The starting design is a 68-residue minibinder of three helices, modelled against a carboxypeptidase regulatory-like domain-containing protein from Planctomycetaceae.

Target: MNSCVWGVLLSVCSMLFMGCGGDGINRVDVEGKVTLDGAPLNEGASVTFIPIGSGPAAGAVIEGDQYSILGDRAPGPGEYRVEIRSPRPTGKQVLGTDGVTMEPSFEEAVPEKYNTNSELKANLSSGEKNTIDFILTK

Starting design: DEDKEIERIIIIIIIILEKYKKYPRKTRIAKFYIRLVLKSGNIKEKKIYLEFAIQILRSIIKEDKKNQ

The binder's second helix lies against target Glu103, Pro104 and Phe106 and reaches across to Gly44 and Ser46. Its third helix covers the target strands bearing Thr48 and Ala58 to Val61, while its first meets the target's N-terminal helix. All structures here are computed, so every effect on binding is a prediction rather than a measurement. Each variant mutates the parent sequence, meaning the best binder so far.

The variant F32R+R35E+F52K+K62A is predicted to bind far worse than the starting design and cannot be placed reliably on the target. In the parent, Phe32 rests on target Pro87 and Phe106, Arg35 pairs with target Glu103, and Phe52 covers target Ser46 and Gly59 to Val61. Burying lysine on that uncharged patch could be costly, as could reversing a paired charge, but the effects cannot be separated.

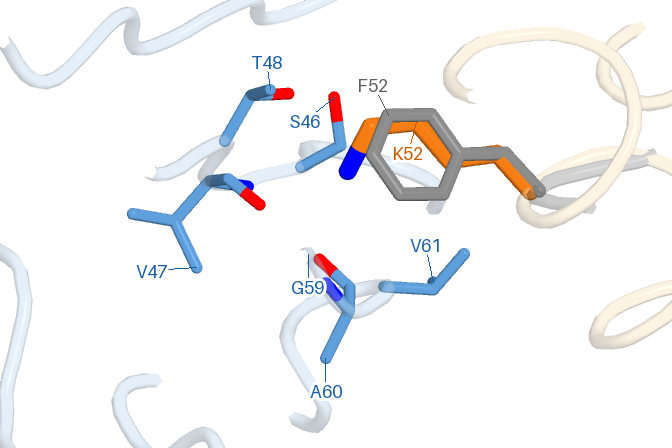
F52K laid onto the parent's pose, with the old side chain gray, the new one orange, and target residues including Ser46 and Val61 blue. The close-ups each come from a single predicted structure, whose polar contacts are dashed; only those that persist from model to model count as bonds in the text.

Y20K+L36M+K47I+I54Y is predicted to bind about as well as the parent, which stays. Binder Met36 meets target Arg85 more fully than leucine did, while Tyr54 loses isoleucine's marginal contact with target Cys13. Binder positions 20 and 47 have no lasting partner before or after.

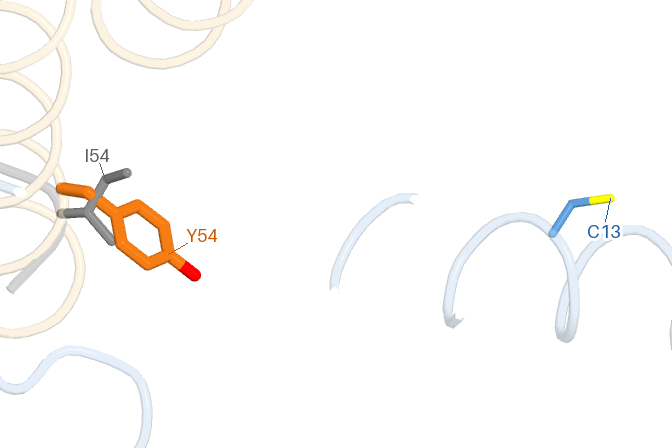
I54Y beside target Cys13.

P24E+K44Y outperforms the parent in silico and is carried forward. Binder Lys44 donated a hydrogen bond to the backbone of target Gly55, whereas tyrosine lies against both Gly55 and Pro56. Glycine and proline offer a good seat for an aromatic ring, which may explain the gain. Binder position 24 makes no persistent contact in either form, although replacing proline could help its helix.

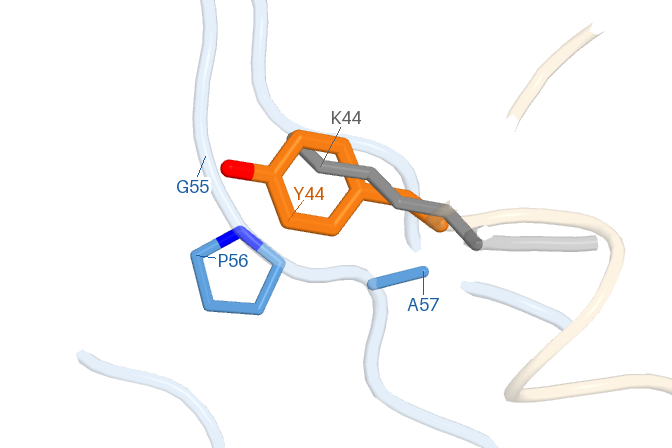
K44Y with target Gly55, Pro56 and Ala57.

I16Y is predicted to be harmless but brings no gain, and is not kept. The tyrosine reaches target Val5, where isoleucine had no regular partner. An added contact need not improve a design.

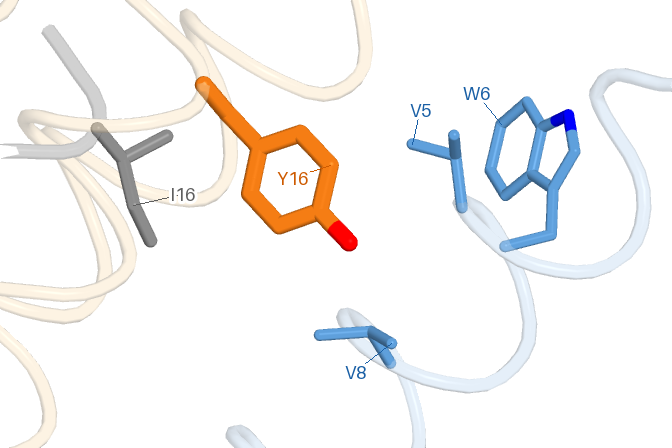
I16Y near target Val5, Trp6 and Val8.

With R35N+F52N, the design is predicted to bind more weakly. Binder position 35 gives up only a glancing contact with target Phe106. Binder Asn52 hydrogen-bonds to target Ser46 and still touches Val61, but no longer covers Gly59 and Ala60. Such small residues leave a shallow surface that suits a broad ring, and the new hydrogen bond probably does not repay its loss.

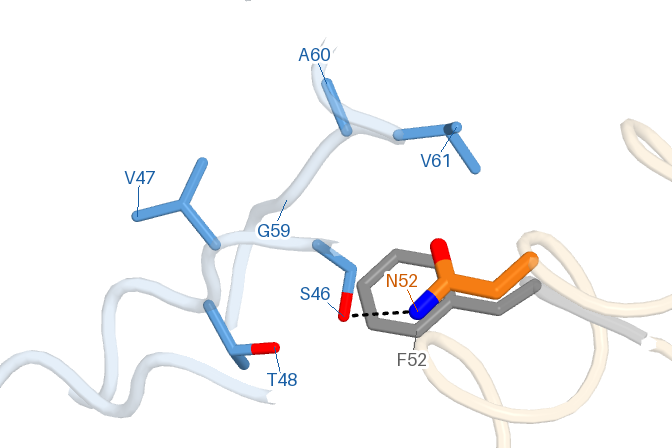
F52N with target Ser46, Gly59, Ala60 and Val61.

E45V+I48V is predicted to bind more tightly and becomes the parent sequence. Binder Glu45 only grazed target Ile50, whereas valine settles against it, matching one hydrophobic side chain with another. Binder Val48 keeps isoleucine's contacts with target Thr48 and Ala58 and exchanges Gly59 for Ala57. The better match at position 45 is a plausible cause, though neither mutation is tested alone.

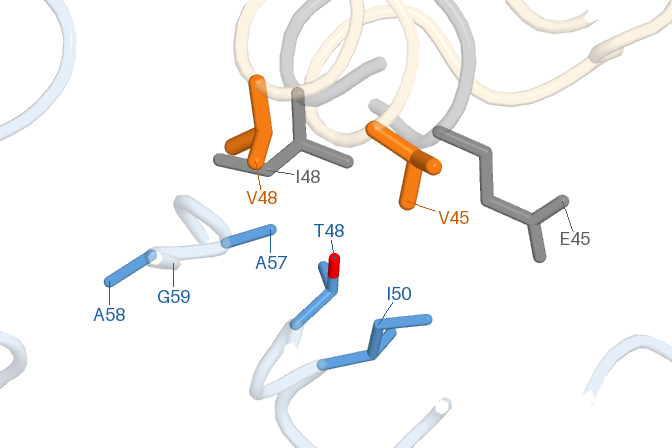
E45V+I48V with target Thr48, Ile50, Ala57 and Ala58.

Y33N underperforms in silico and is dropped. The binder's tyrosine lies against target Gly44 and Ser46, hydrogen-bonding to both backbones and to the serine side chain. Asparagine holds none of these contacts, probably because it is too short to span the gap. New packing elsewhere, of binder Tyr49 on target Arg85 and binder Ile54 on target Leu16, does not make up the difference.

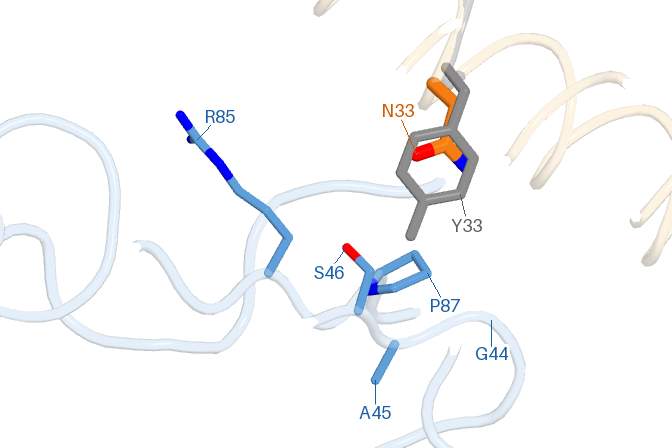
Y33N with target Gly44, Ala45 and Ser46.

R28Q is predicted to be helpful and joins the parent sequence. Arginine formed a salt bridge with target Glu103 and leaned on Phe106. Glutamine hydrogen-bonds to that glutamate and fits against Glu103, Pro104 and Phe106, while binder Phe32 gains contact with target Glu108. In this setting, broader packing appears to outweigh the lost charge pair.

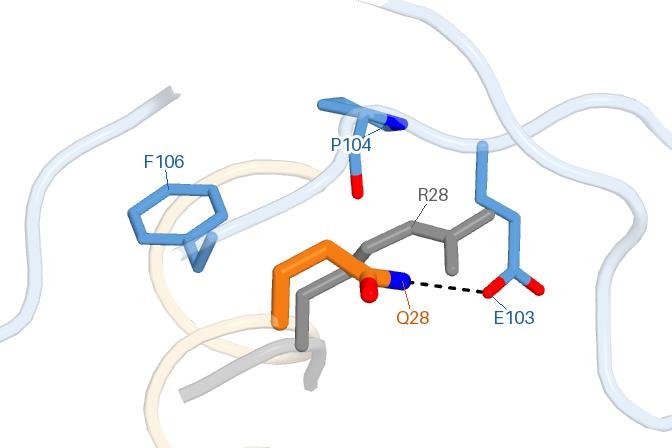
R28Q with target Glu103, Pro104 and Phe106.

I13T+Q28R+F32R+Q55T is more likely to bind, by the model, and all four mutations are kept. The binder's restored Arg28 pairs with target Glu103, retains the packing on Pro104 and Phe106, and now hydrogen-bonds to the Pro104 backbone. Binder Arg32 leaves phenylalanine's partners, target Pro87 and Glu108, to lie along Phe106 and Glu107 and bond to the Phe106 backbone. Binder Thr55 still touches target Val61, and position 13 stays out of contact.

Elsewhere, binder Lys26 takes over from Ile29 against target Glu43, and contacts with target Thr48 and Arg85 are lost. The arginines' backbone bonds may drive the gain, but no mutation is isolated. F32R also appeared in the first variant, a reminder that a poor combination does not condemn each member.

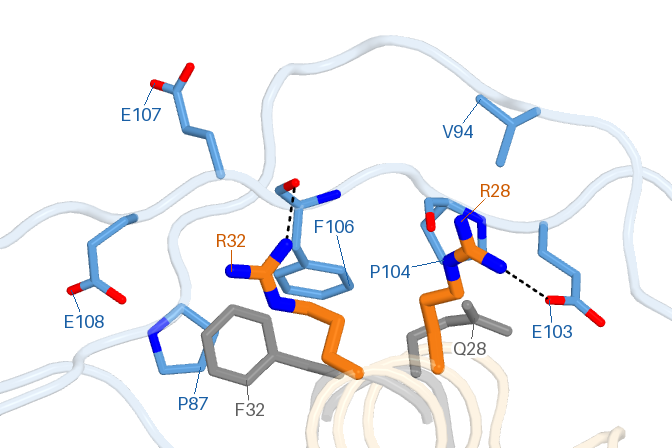
Q28R+F32R with target Pro87, Glu103, Pro104, Phe106 and Glu107.

E18Q+I29Y+V45I+F52I is predicted to bind much more weakly. Binder Ile52 keeps only target Ser46, losing Gly59, Ala60 and Val61, which suggests that a branched hydrophobic group cannot replace the flat ring. Binder Tyr29 still meets target Pro87 and Phe106, and Ile45 still meets target Ile50. Binder positions 18 and 31 both lose hydrogen bonds to target Thr97, and Arg32 loses its backbone bond, so the damage may be shared. New salt bridges to target Glu43 and Glu108 do not rescue the variant.

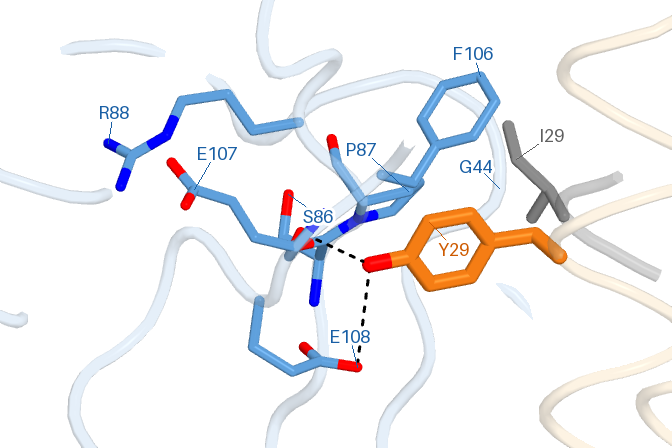
I29Y with target Gly44, Pro87 and Phe106.

The model finds Y20W+K26S+Y33D+V45L far less likely to bind and gives it no dependable placement. In the parent, Tyr20 brushes target Val5, Lys26 pairs with target Glu43, Tyr33 bonds to target Gly44 and Ser46, and Val45 rests on target Ile50. Aspartate at 33 probably shares asparagine's short reach, and it adds negative charge as the lysine's salt bridge disappears. The other mutations may also contribute.

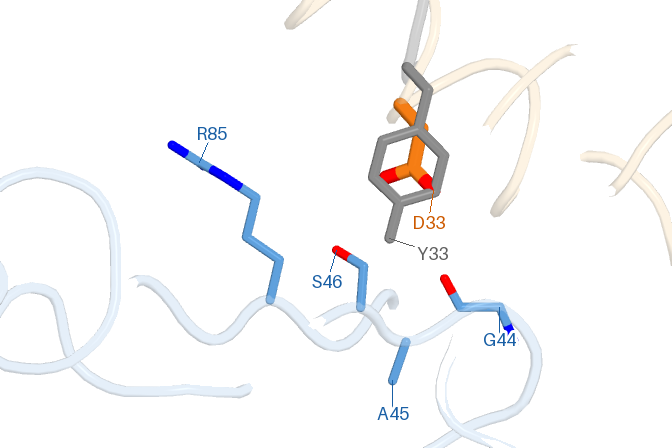
Y33D laid onto the parent's pose, with target Gly44, Ser46 and Arg85.

R28Y+F52K is predicted to be very harmful, again leaving no reliable bound structure. Tyrosine cannot reproduce the salt bridge from binder Arg28 to target Glu103, and lysine puts a charge where the ring covered target Gly59 to Val61. Every variant that replaces binder Phe52 fares worse, although each carries other mutations too.

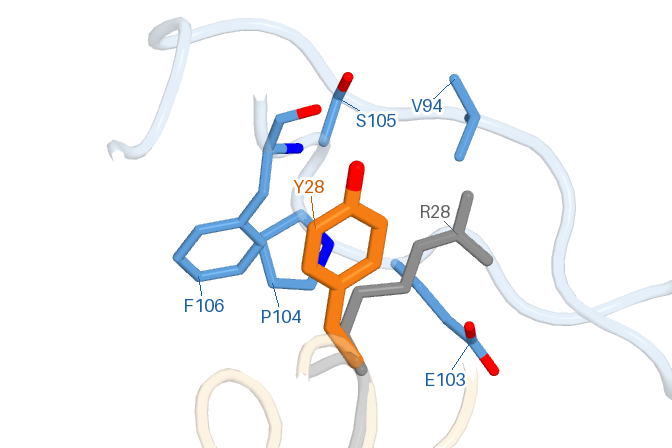
R28Y laid onto the parent's pose, with target Glu103, Pro104 and Phe106.

K31H+Y49F underperforms by a wide margin in silico. Binder Lys31 had a hydrogen bond to target Thr97 and a salt bridge to Glu103, whereas histidine merely touches the threonine. Lacking a hydroxyl, binder Phe49 loses the hydrogen bond to target Glu83 and rests on Arg85 instead. Either loss of polar pairing could account for the result, despite added salt bridges to target Glu43 and Glu108.

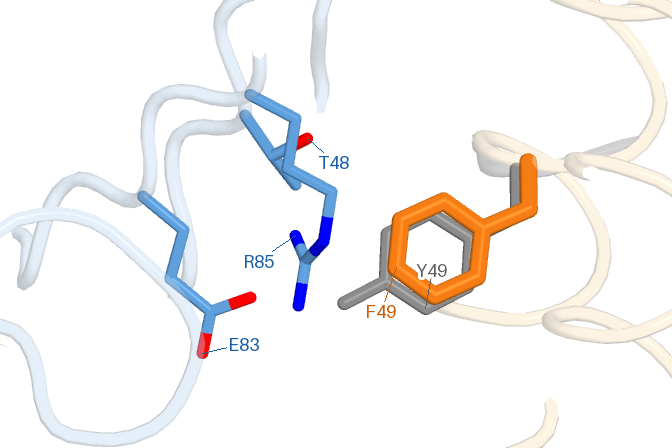
Y49F with target Thr48, Glu83 and Arg85.

E24Q leaves predicted binding essentially unchanged, so the parent stands. Both side chains lie on target Pro104, and glutamine adds a hydrogen bond to the backbone of target Met102. The negative charge at this binder position seems dispensable.

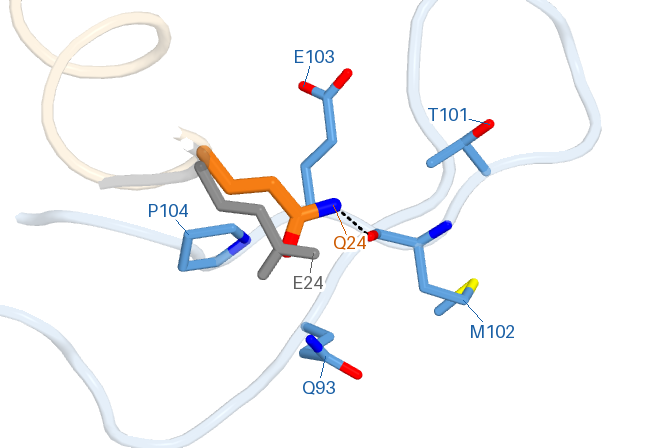
E24Q with target Met102, Glu103 and Pro104.

E5A+E51Q performs on a par with the parent in silico and is not adopted. Binder Ala5 loses a faint contact with target Met15, and Gln51 stays against target Arg73 without glutamate's salt bridge. That charge pair may be worth little, as is common where water competes for both partners.

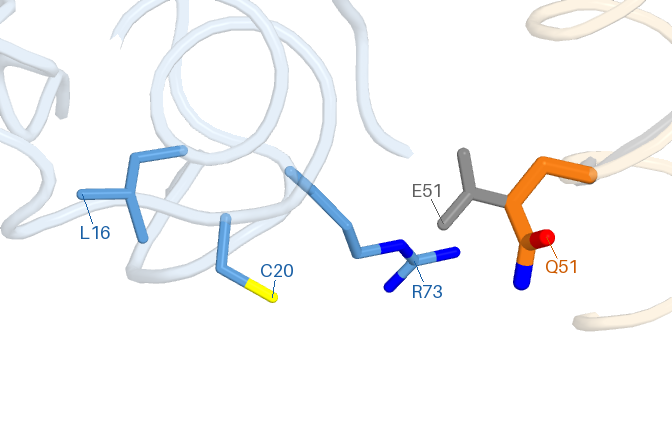
E51Q with target Leu16, Cys20 and Arg73.

Y33H is predicted to be harmless, though no improvement, and tyrosine stays. Histidine keeps the hydrogen bond to the backbone of target Gly44 but loses the contacts with Ser46. Meanwhile binder Ile29 gains target Gly44, and binder Tyr49 gains target Thr48 and Arg85. The contrast with asparagine suggests that a polar ring able to reach the glycine is enough.

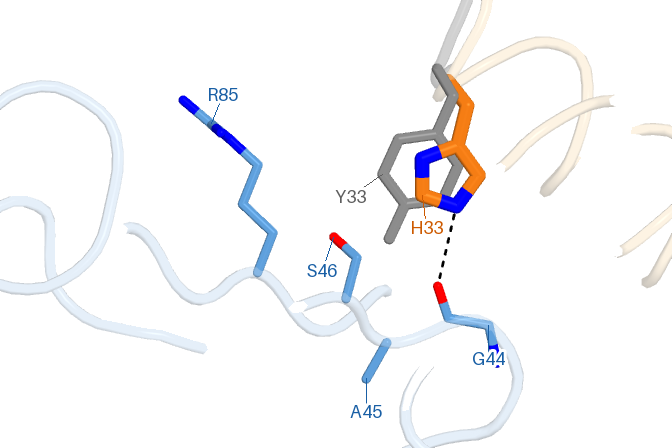
Y33H with target Gly44, Ser46 and Arg85.

The best design overall carries I13T+P24E+F32R+K44Y+E45V+I48V+Q55T and is predicted to bind far better than the starting design, with a confidently modelled interface.

Final design: DEDKEIERIIIITIIILEKYKKYERKTRIAKRYIRLVLKSGNIYVKKVYLEFAITILRSIIKEDKKNQ

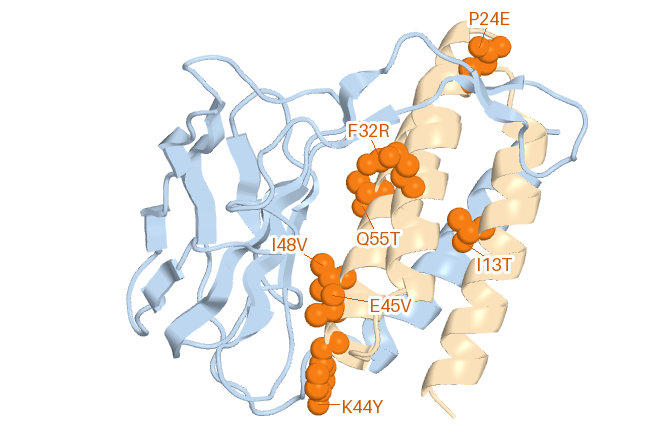
The whole final complex, with the target pale blue, the binder pale orange, and side chains that differ from the start as orange spheres.

On the binder's third helix, the predictions favor close packing against the target's strands and adjoining loop: phenylalanine at 52 over target Gly59 to Val61, valines at 45 and 48 against target Ile50 and Ala58, and tyrosine at 44 on target Gly55 and Pro56. On the second helix, they favor a hydrogen-bonding ring at 33, tyrosine or histidine, that reaches target Gly44. Long donors at 28 and 32 suit the target stretch from Glu103 to Glu107, with arginine at both in the best design, although glutamine at 28 does better in an earlier parent.

The predictions argue against replacing binder Phe52, putting a short polar or acidic residue at 33, or removing the polar contacts of binder Lys31 and Tyr49 together. The charges at binder positions 24 and 51 appear optional, and added packing from position 16 earns nothing. Since most of these preferences come from combined mutations, they are best applied in the context that produced them.